Biochemist: The target is the CRISPR-associated endonuclease Cas3 from Sulfolobaceae: MKKPCAFTNQPLLDHSKGSLNSVKKILSDSYVLTAKRRLEKFGIKVKKEDFEISILLHDIGKAGEFYQTQFDDECNSSHTPSFLYHEIGSAIFFYKNIEDKKLKLLIALAELNHLNAIRGVSQLNPNSFPKKFDLGMIRLKRFGKIVLEEIGMENLTVEDYTFDDYHEMMSDLVKENGAYLKLYSLFLAPIIVGDNLDSSLARGLNERRRFIHVLEKEVNALDSPSV

The starting minibinder is: SDDDEAIDAILKFIEAFLDAHGGSLSDDAAIAIAILLSIFAKRVAASGNEELRRRLERLIRRAAEMGMSPEDADKIRRILNRR

The two are predicted to dock like this:
């Protein structure tokens, strides 16, 4: 059975495990305890495992059928692979697998933004899905099951997600305006570190810096209410 | 406030990250930290908390001394100090 790939010569499972291992020392018991205390004020219970699984499976969206056609059985590709919008599939995966109504939104928002955090809640549009990319980008069942089986996650499921799944998640994020949502950053920071320390991305340093520039422009636009 | 407490925890996470890297950052580590600092510069600027601002400024300087690019440092400072 063909194993899914995270990049040229990198199986998705290896990237998943490497991301978590790269950040484990920094994801201290003290950090988790601080997160528990802050989230408890909003009735949200978290465990260290919630942080660990959010890092481990942050790239599960790369299991999308659309992306995996770029690779052979050995993760060779004839050109630089593209994973544009794979964070959407990852976000839907966590949204569907977490039962707690607030925790699912926190982790989904972190996953949605793990590619350099440029989507504020006010910028979300449930009706704006990348329609030129077919639903194969979020059809995770075939290759996502391979990853889940190999890591032994019995309580997690992966599906061929649809526009309705995307719309439901995005609508909940837009409607939810609780103060607690700013705490998604507690999940986001370890994900960004793990992803960047274990990954050799085709985008290069200049493309990653582009997200820093976009964030700067967003801040300037939001702070200019007159004119 | 709860937002300031979340920012505080993230700044401590960034400090731990830099501590783990000793005196220098790889290119990947430098980009990871630049991204985090950019995100939280926006949050710190919005908070109005001068203590958090001073801590973030020290972290920007430290990351730059460890190899984060001057261009990224300048962009992060502009986000932090915008008016």
């Amino acid at each position: 059975m063909k194993k899914p790939c995270a990049f040229t010569n990198q199986p998705l499972l290896d990237h998943s495990k490497g991301s978590l291992n790269s950040v484990k020392k920094i994801l201290s018991d003290s950090y988790v305890l601080t997160a528990k205390r802050r989230l408890e004020k909003f009735g949200i219970k978290v465990k260290k495992e919630d942080f660990e699984i959010s890092i481990l499976l942050h790239d599960i969206g790369k299991a999308g059928e659309f992306y995996q056609t770029q690779f052979d059985d050995e993760c060779n590709s004839s050109h630089t692979p593209s994973f544009l919008y794979h964070e959407i599939g990852s976000a839907i995966f966590f949204y569907k697998n977490i039962e707690d109504k607030k925790l699912k939104l926190l982790i989904a928002l972190a996953e949605l933004n793990h590619l350099n955090a440029i989507r504020g809640v006010s910028q979300l549009n449930p009706n704006s899905f990348p329609k030129k990319f077919d639903l194969g980008m979020i059809r995770l069942k075939r290759f996502g099951k391979i990853v889940l089986e190999e890591i032994g996650m019995e309580n997690l499921t992966v599906e061929d997600y649809t526009f309705d799944d995307y719309h439901e998640m995005m609508s909940d994020l837009v409607k939810e305006n609780g103060a607690y949502l700013k705490l998604y950053s507690l999940f986001l920071a370890p994900i960004i570190v793990g992803d960047n320390l274990d990954s050799s991305l085709a985008r290069g340093l200049n493309e990653r810096r582009r997200f820093i520039h976009v964030l700067e422009k967003e801040v300037n636009a939001l702070d200019s209410p007159s004119v | 406030s709860d937002d300031d407490e979340a920012i505080d925890a993230i700044l401590k996470f960034i400090e731990a990250f830099l501590d783990a890297h000793g005196g220098s950052l790889s290119d990947d580590a430098a980009i990871a930290i630049a991204i985090l600092l950019s995100i939280f510069a926006k949050r710190v600027a919005a908070s109005g908390n001068e203590e958090l601002r001073r801590r973030l400024e020290r972290l920007i300087r430290r990351a730059a001394e460890m190899g984060m690019s001057p261009e990224d440092a300048d962009k992060i400072r502009r986000i932090l100090n915008r008016r």

Structural biologist: All the structures and binding outcomes here are computed predictions, not measurements.

Biochemist: In round one, would the binder's Phe13Arg variant be preferred over the starting template?

Structural biologist: Phe13, on helix 1, nestles among target Ile26, Tyr31, Ala189, Pro190 and Val193. The template is predicted to bind better. The variant has no reliable placement, probably because this greasy pocket suits a charge poorly.

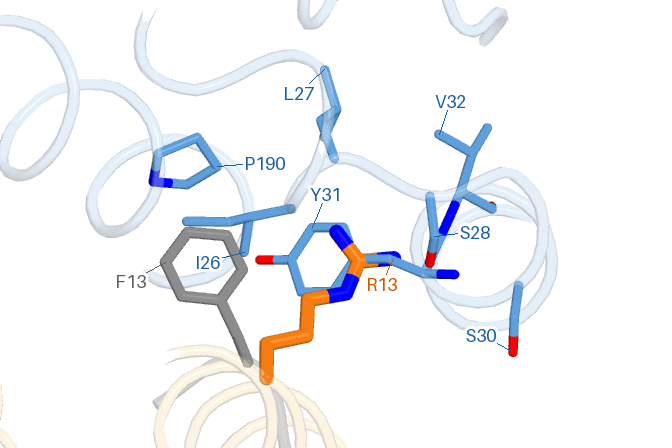
Phe13Arg overlaid on the template's pose near target Ile26, Tyr31 and Pro190, with the old side chain gray, the new orange and target residues blue. Here and below, any dashes link polar atoms that lie close in one sampled model; a bond that most other predictions lack is treated as absent in the text.

Biochemist: How do Glu5Asp and Ile39Phe together affect affinity?

Structural biologist: Glu5, on helix 1, forms salt bridges with target Arg38 and Lys41; Ile39, on helix 2, grazes target Ile192 and Leu215. Predicted affinity shows no discernible change, so the template stays. Asp5 keeps only the Lys41 bridge, while Phe39 meets target Ala117 and Leu188. Gains may offset losses.

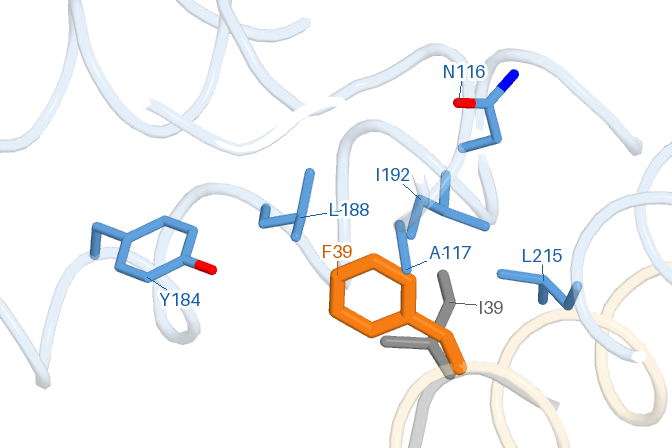
Ile39Phe near target Ala117, Leu188 and Ile192.

Biochemist: Does Ala32Gly with Lys42Arg outperform the template?

Structural biologist: On helix 2, Ala32 brushes target Ile192 and Asn196, while Lys42 pairs with target Glu218 and touches Val219. The designs are predicted to perform alike, and neither mutation is kept. Gly32 remains a light contact and Arg42 preserves the salt bridge, which may explain the tie.

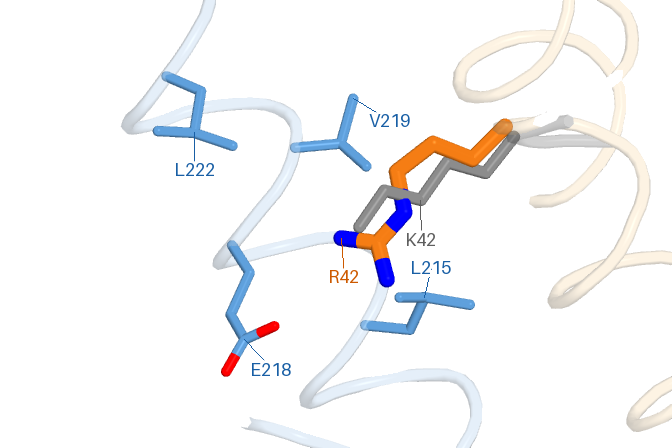
Lys42Arg near target Glu218 and Val219.

Biochemist: What happens to affinity with Asp3Gln and Ile10Tyr?

Structural biologist: On helix 1, Asp3 touches target Lys182, and Ile10 rests against target Ser185, Leu186 and Ala189. Predicted affinity falls, and the docking is uncertain. Tyrosine may be too bulky, though either mutation could be responsible.

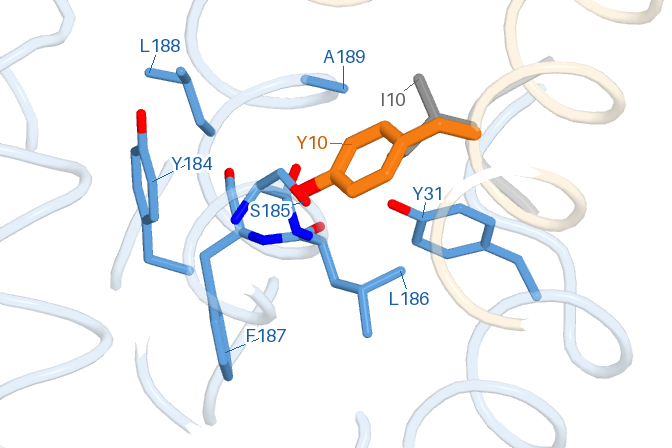
Ile10Tyr overlaid on the template's pose near target Ser185, Leu186 and Ala189.

Biochemist: Would Phe13Lys be preferred over the template?

Structural biologist: This replaces the ring lying between target Ile26, Tyr31 and Pro190. The template is expected to bind better. Lysine, like arginine, yields no dependable complex, suggesting a cost for trading nonpolar packing for buried charge.

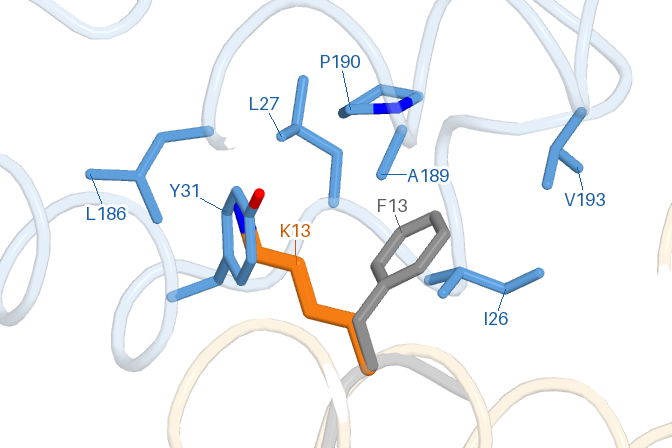
Phe13Lys overlaid on the template's pose near target Ile26, Tyr31 and Val193.

Biochemist: What is the effect of Ile31Asn with Ile35Gln?

Structural biologist: On helix 2, Ile31 contacts target Leu205, Arg208 and Arg209, and Ile35 contacts target Ile192. Predicted affinity increases, making this the new template. Both amides hydrogen-bond to target Asn196. Asn31 still touches Arg208, and Gln35 lies against target Ile192 and Phe211, although binder Asp28 loses its bridge to Arg208. Satisfying Asn196 plausibly helps, but neither mutation can be credited alone.

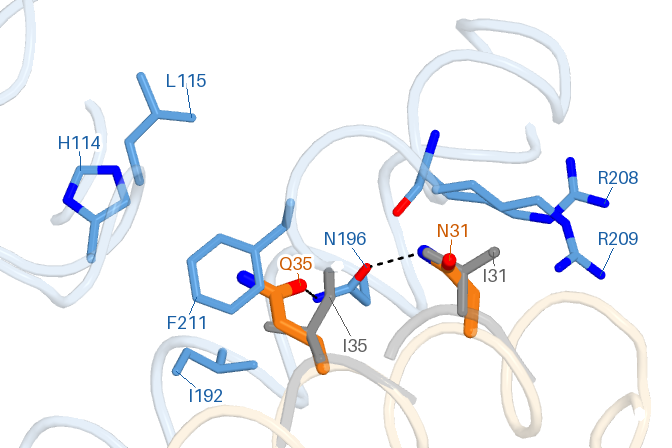
Ile31Asn and Ile35Gln near target Ile192, Asn196, Arg208 and Phe211.

Biochemist: Does Lys75Arg outperform this template?

Structural biologist: Lys75, on helix 4, touches target Ile212 and pairs with Glu216. The variant is predicted to underperform. Arg75 makes no lasting target contact, and binder Lys42 loses its bridge to target Glu218. The broader head of arginine may fit poorly despite its matching charge.

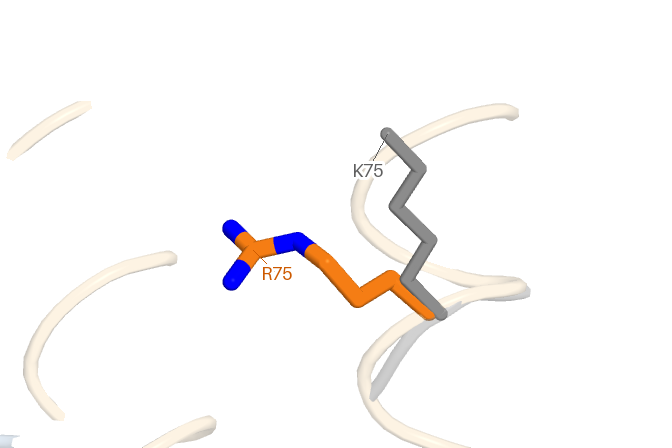
Lys75Arg with the template binder overlaid on the new pose and no target residue close enough to draw.

Biochemist: What happens when Asn31Val and Gln35Tyr are introduced?

Structural biologist: The outgoing amides both hydrogen-bond to target Asn196. Computed affinity falls sharply, with no trustworthy binding arrangement. Valine's side chain cannot make that bond and tyrosine may crowd the site, but their effects cannot be separated.

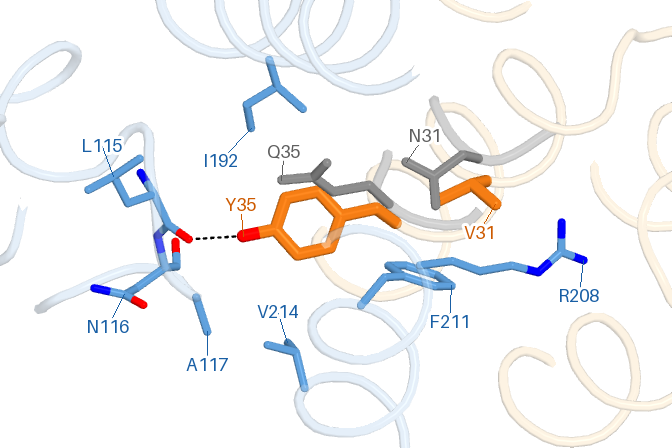
Asn31Val and Gln35Tyr near target Ile192, Arg208 and Phe211.

Biochemist: Would Ile10Phe be preferred for engaging the target?

Structural biologist: Ile10 now sits against target Ser185 and Leu186. The template is predicted to bind far better, and the variant cannot be placed with confidence. As the tyrosine variant hints, there may be too little room for a ring.

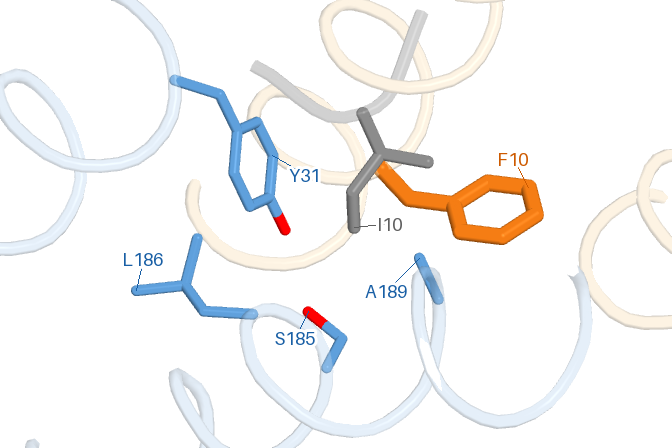
Ile10Phe near target Tyr31, Ser185 and Leu186.

Biochemist: How does Ile10Glu affect affinity?

Structural biologist: It replaces the same nonpolar contact with target Ser185 and Leu186, and predicted affinity decreases. Binder Glu10 and Arg43 gain hydrogen bonds to Ser185, but the Leu186 contact disappears, as do binder Phe40's packing and Lys42's salt bridge. Together, the variants suggest position 10 needs a moderately sized hydrophobic side chain.

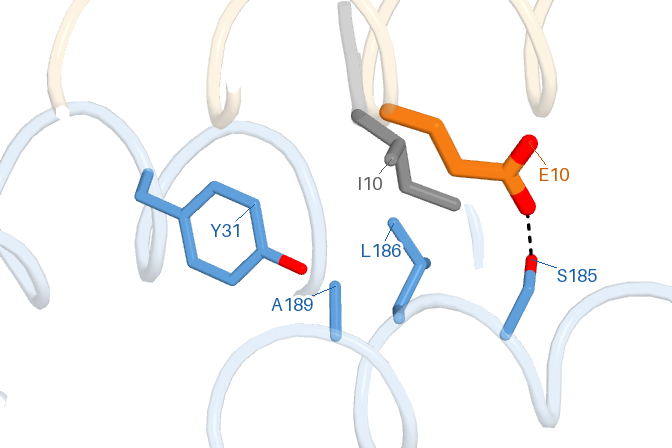
Ile10Glu near target Ser185, Leu186 and Ala189.

Biochemist: Does Phe17Ala outperform the template?

Structural biologist: Phe17, on helix 1, leans on target Ile26, Val193 and Leu197. The variant is predicted to outperform by a wide margin and becomes the template. Ala17 retains only Val193, but binder Ala9 now meets target Tyr31, and binder Glu5 reaches target Thr34 and switches its salt bridge from Arg38 to Arg37. Binder Gln35's hydrogen bond and Lys42's bridge are lost. Removing the ring may let helix 1 settle more favorably.

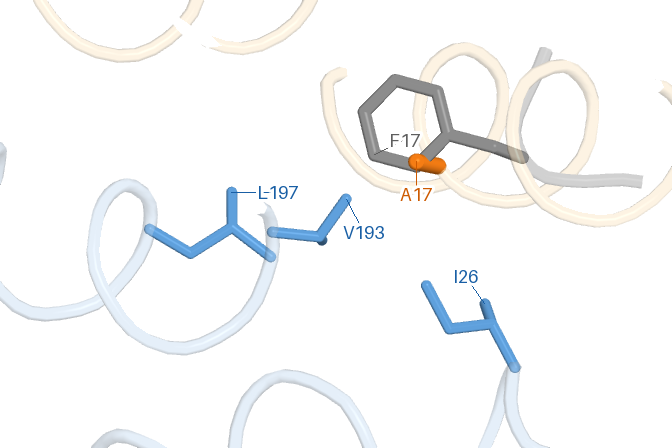
Phe17Ala near target Ile26, Val193 and Leu197.

Biochemist: What happens to affinity with Ser26Asp and Lys42Arg?

Structural biologist: Ser26, in a loop, only skims target Ser200, and Lys42 now hardly reaches target Glu218. Predicted affinity falls steeply. Neither replacement holds a steady target contact, but losing such faint contacts does not explain so large a drop.

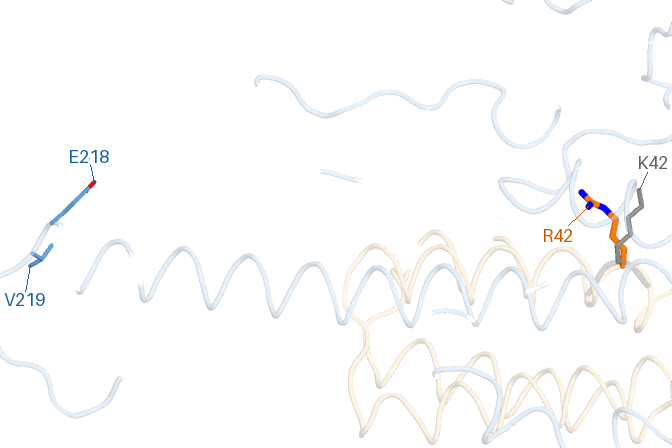
Lys42Arg beside target Glu218 and Val219.

Biochemist: Would Asp28Lys with Leu36Lys be preferred?

Structural biologist: On helix 2, Asp28 touches target Ser200, and Leu36 covers target Ala189 and Ile192. The template is expected to bind far better, and the variant's position is unresolved. Lys36 may bury a charge, or Lys28 may be repelled by target Arg208.

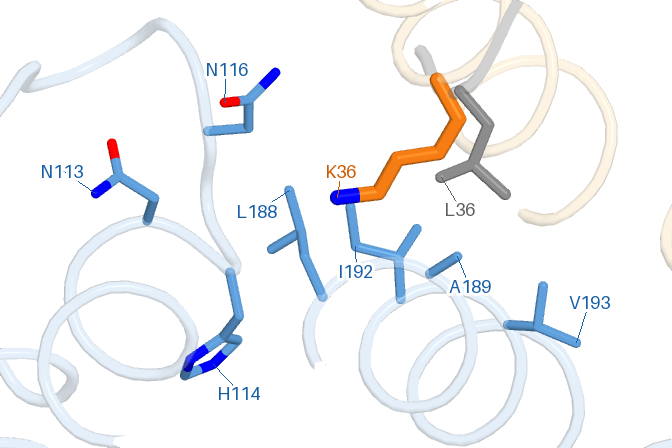
Leu36Lys overlaid on the template's pose near target Ala189, Ile192 and Val193.

Biochemist: What effect does His21Met have?

Structural biologist: His21, on helix 1, rests on target Leu197. Modelled affinity is about the same, so histidine stays. Met21 keeps that contact, suggesting a tolerant position, although binder Asp2 and Ala16 lose contacts elsewhere.

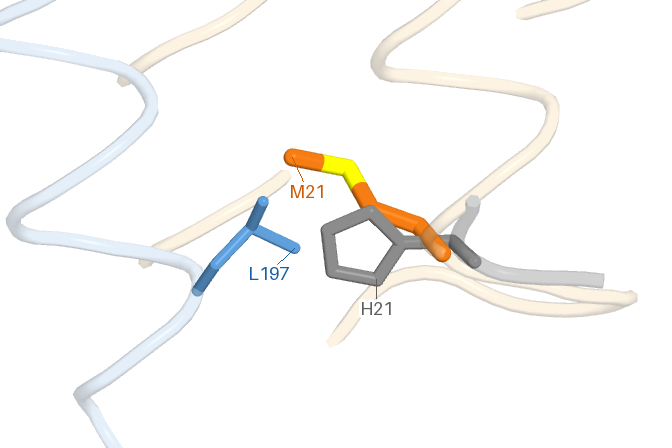
His21Met beside target Leu197.

Biochemist: Does Glu5Tyr outperform the template?

Structural biologist: Glu5 lies against target Thr34 and Arg38 and pairs with Arg37. The variant is predicted to underperform badly. Tyr5 merely grazes Thr34 and Arg37, though binder Lys42 regains its bridge to target Glu218. Since aspartate is tolerated in round two, the missing negative charge is a likely cause.

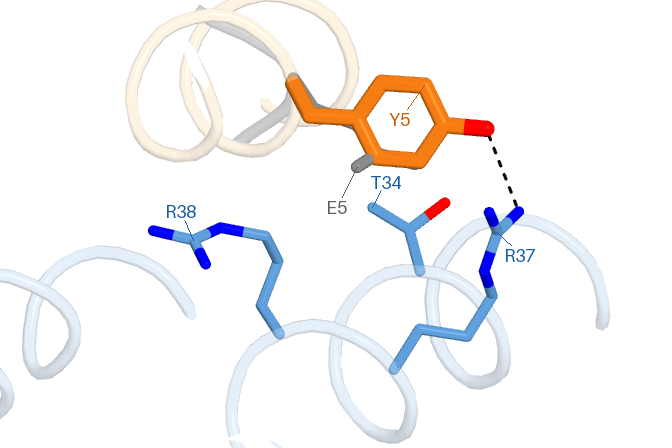
Glu5Tyr near target Thr34, Arg37 and Arg38.

Biochemist: Which design ranks highest overall?

Structural biologist: The one carrying Phe17Ala, Ile31Asn and Ile35Gln, which has a confidently modelled interface and is predicted to bind far better than the start: SDDDEAIDAILKFIEAALDAHGGSLSDDAANAIAQLLSIFAKRVAASGNEELRRRLERLIRRAAEMGMSPEDADKIRRILNRR

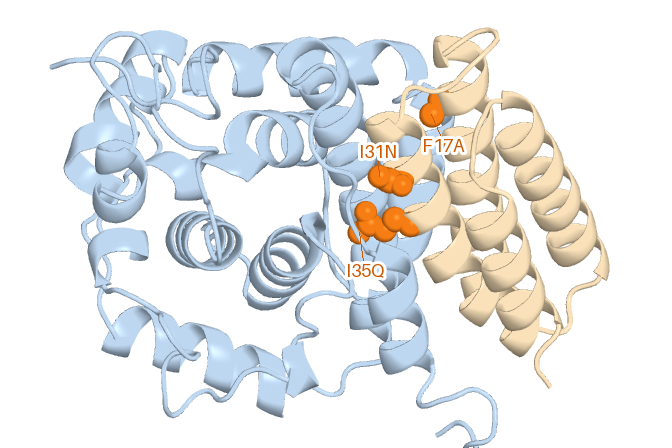
The final complex, with the target pale blue, the binder pale orange and the side chains at Phe17Ala, Ile31Asn and Ile35Gln as orange spheres.

Biochemist: What does this target want from a binder?

Structural biologist: The predictions favor a hydrophobic center: binder Phe13 in the pocket around target Ile26, Tyr31 and Pro190, binder Ile10 against target Leu186, and binder Leu36 over target Ala189 and Ile192. Around it, they favor a small residue at binder position 17 and an acid at 5, facing target Arg37 and Arg38. Amides at binder 31 and 35 are favored as a pair, though their hydrogen bonds to target Asn196 are absent from the final model, where Gln35 rests on target Phe211.

They argue against positive charge at binder position 13, rings or an acid at 10, tyrosine at 5 and arginine at 75. Lysine at 36 also looks unfavorable, though it appears only alongside another mutation.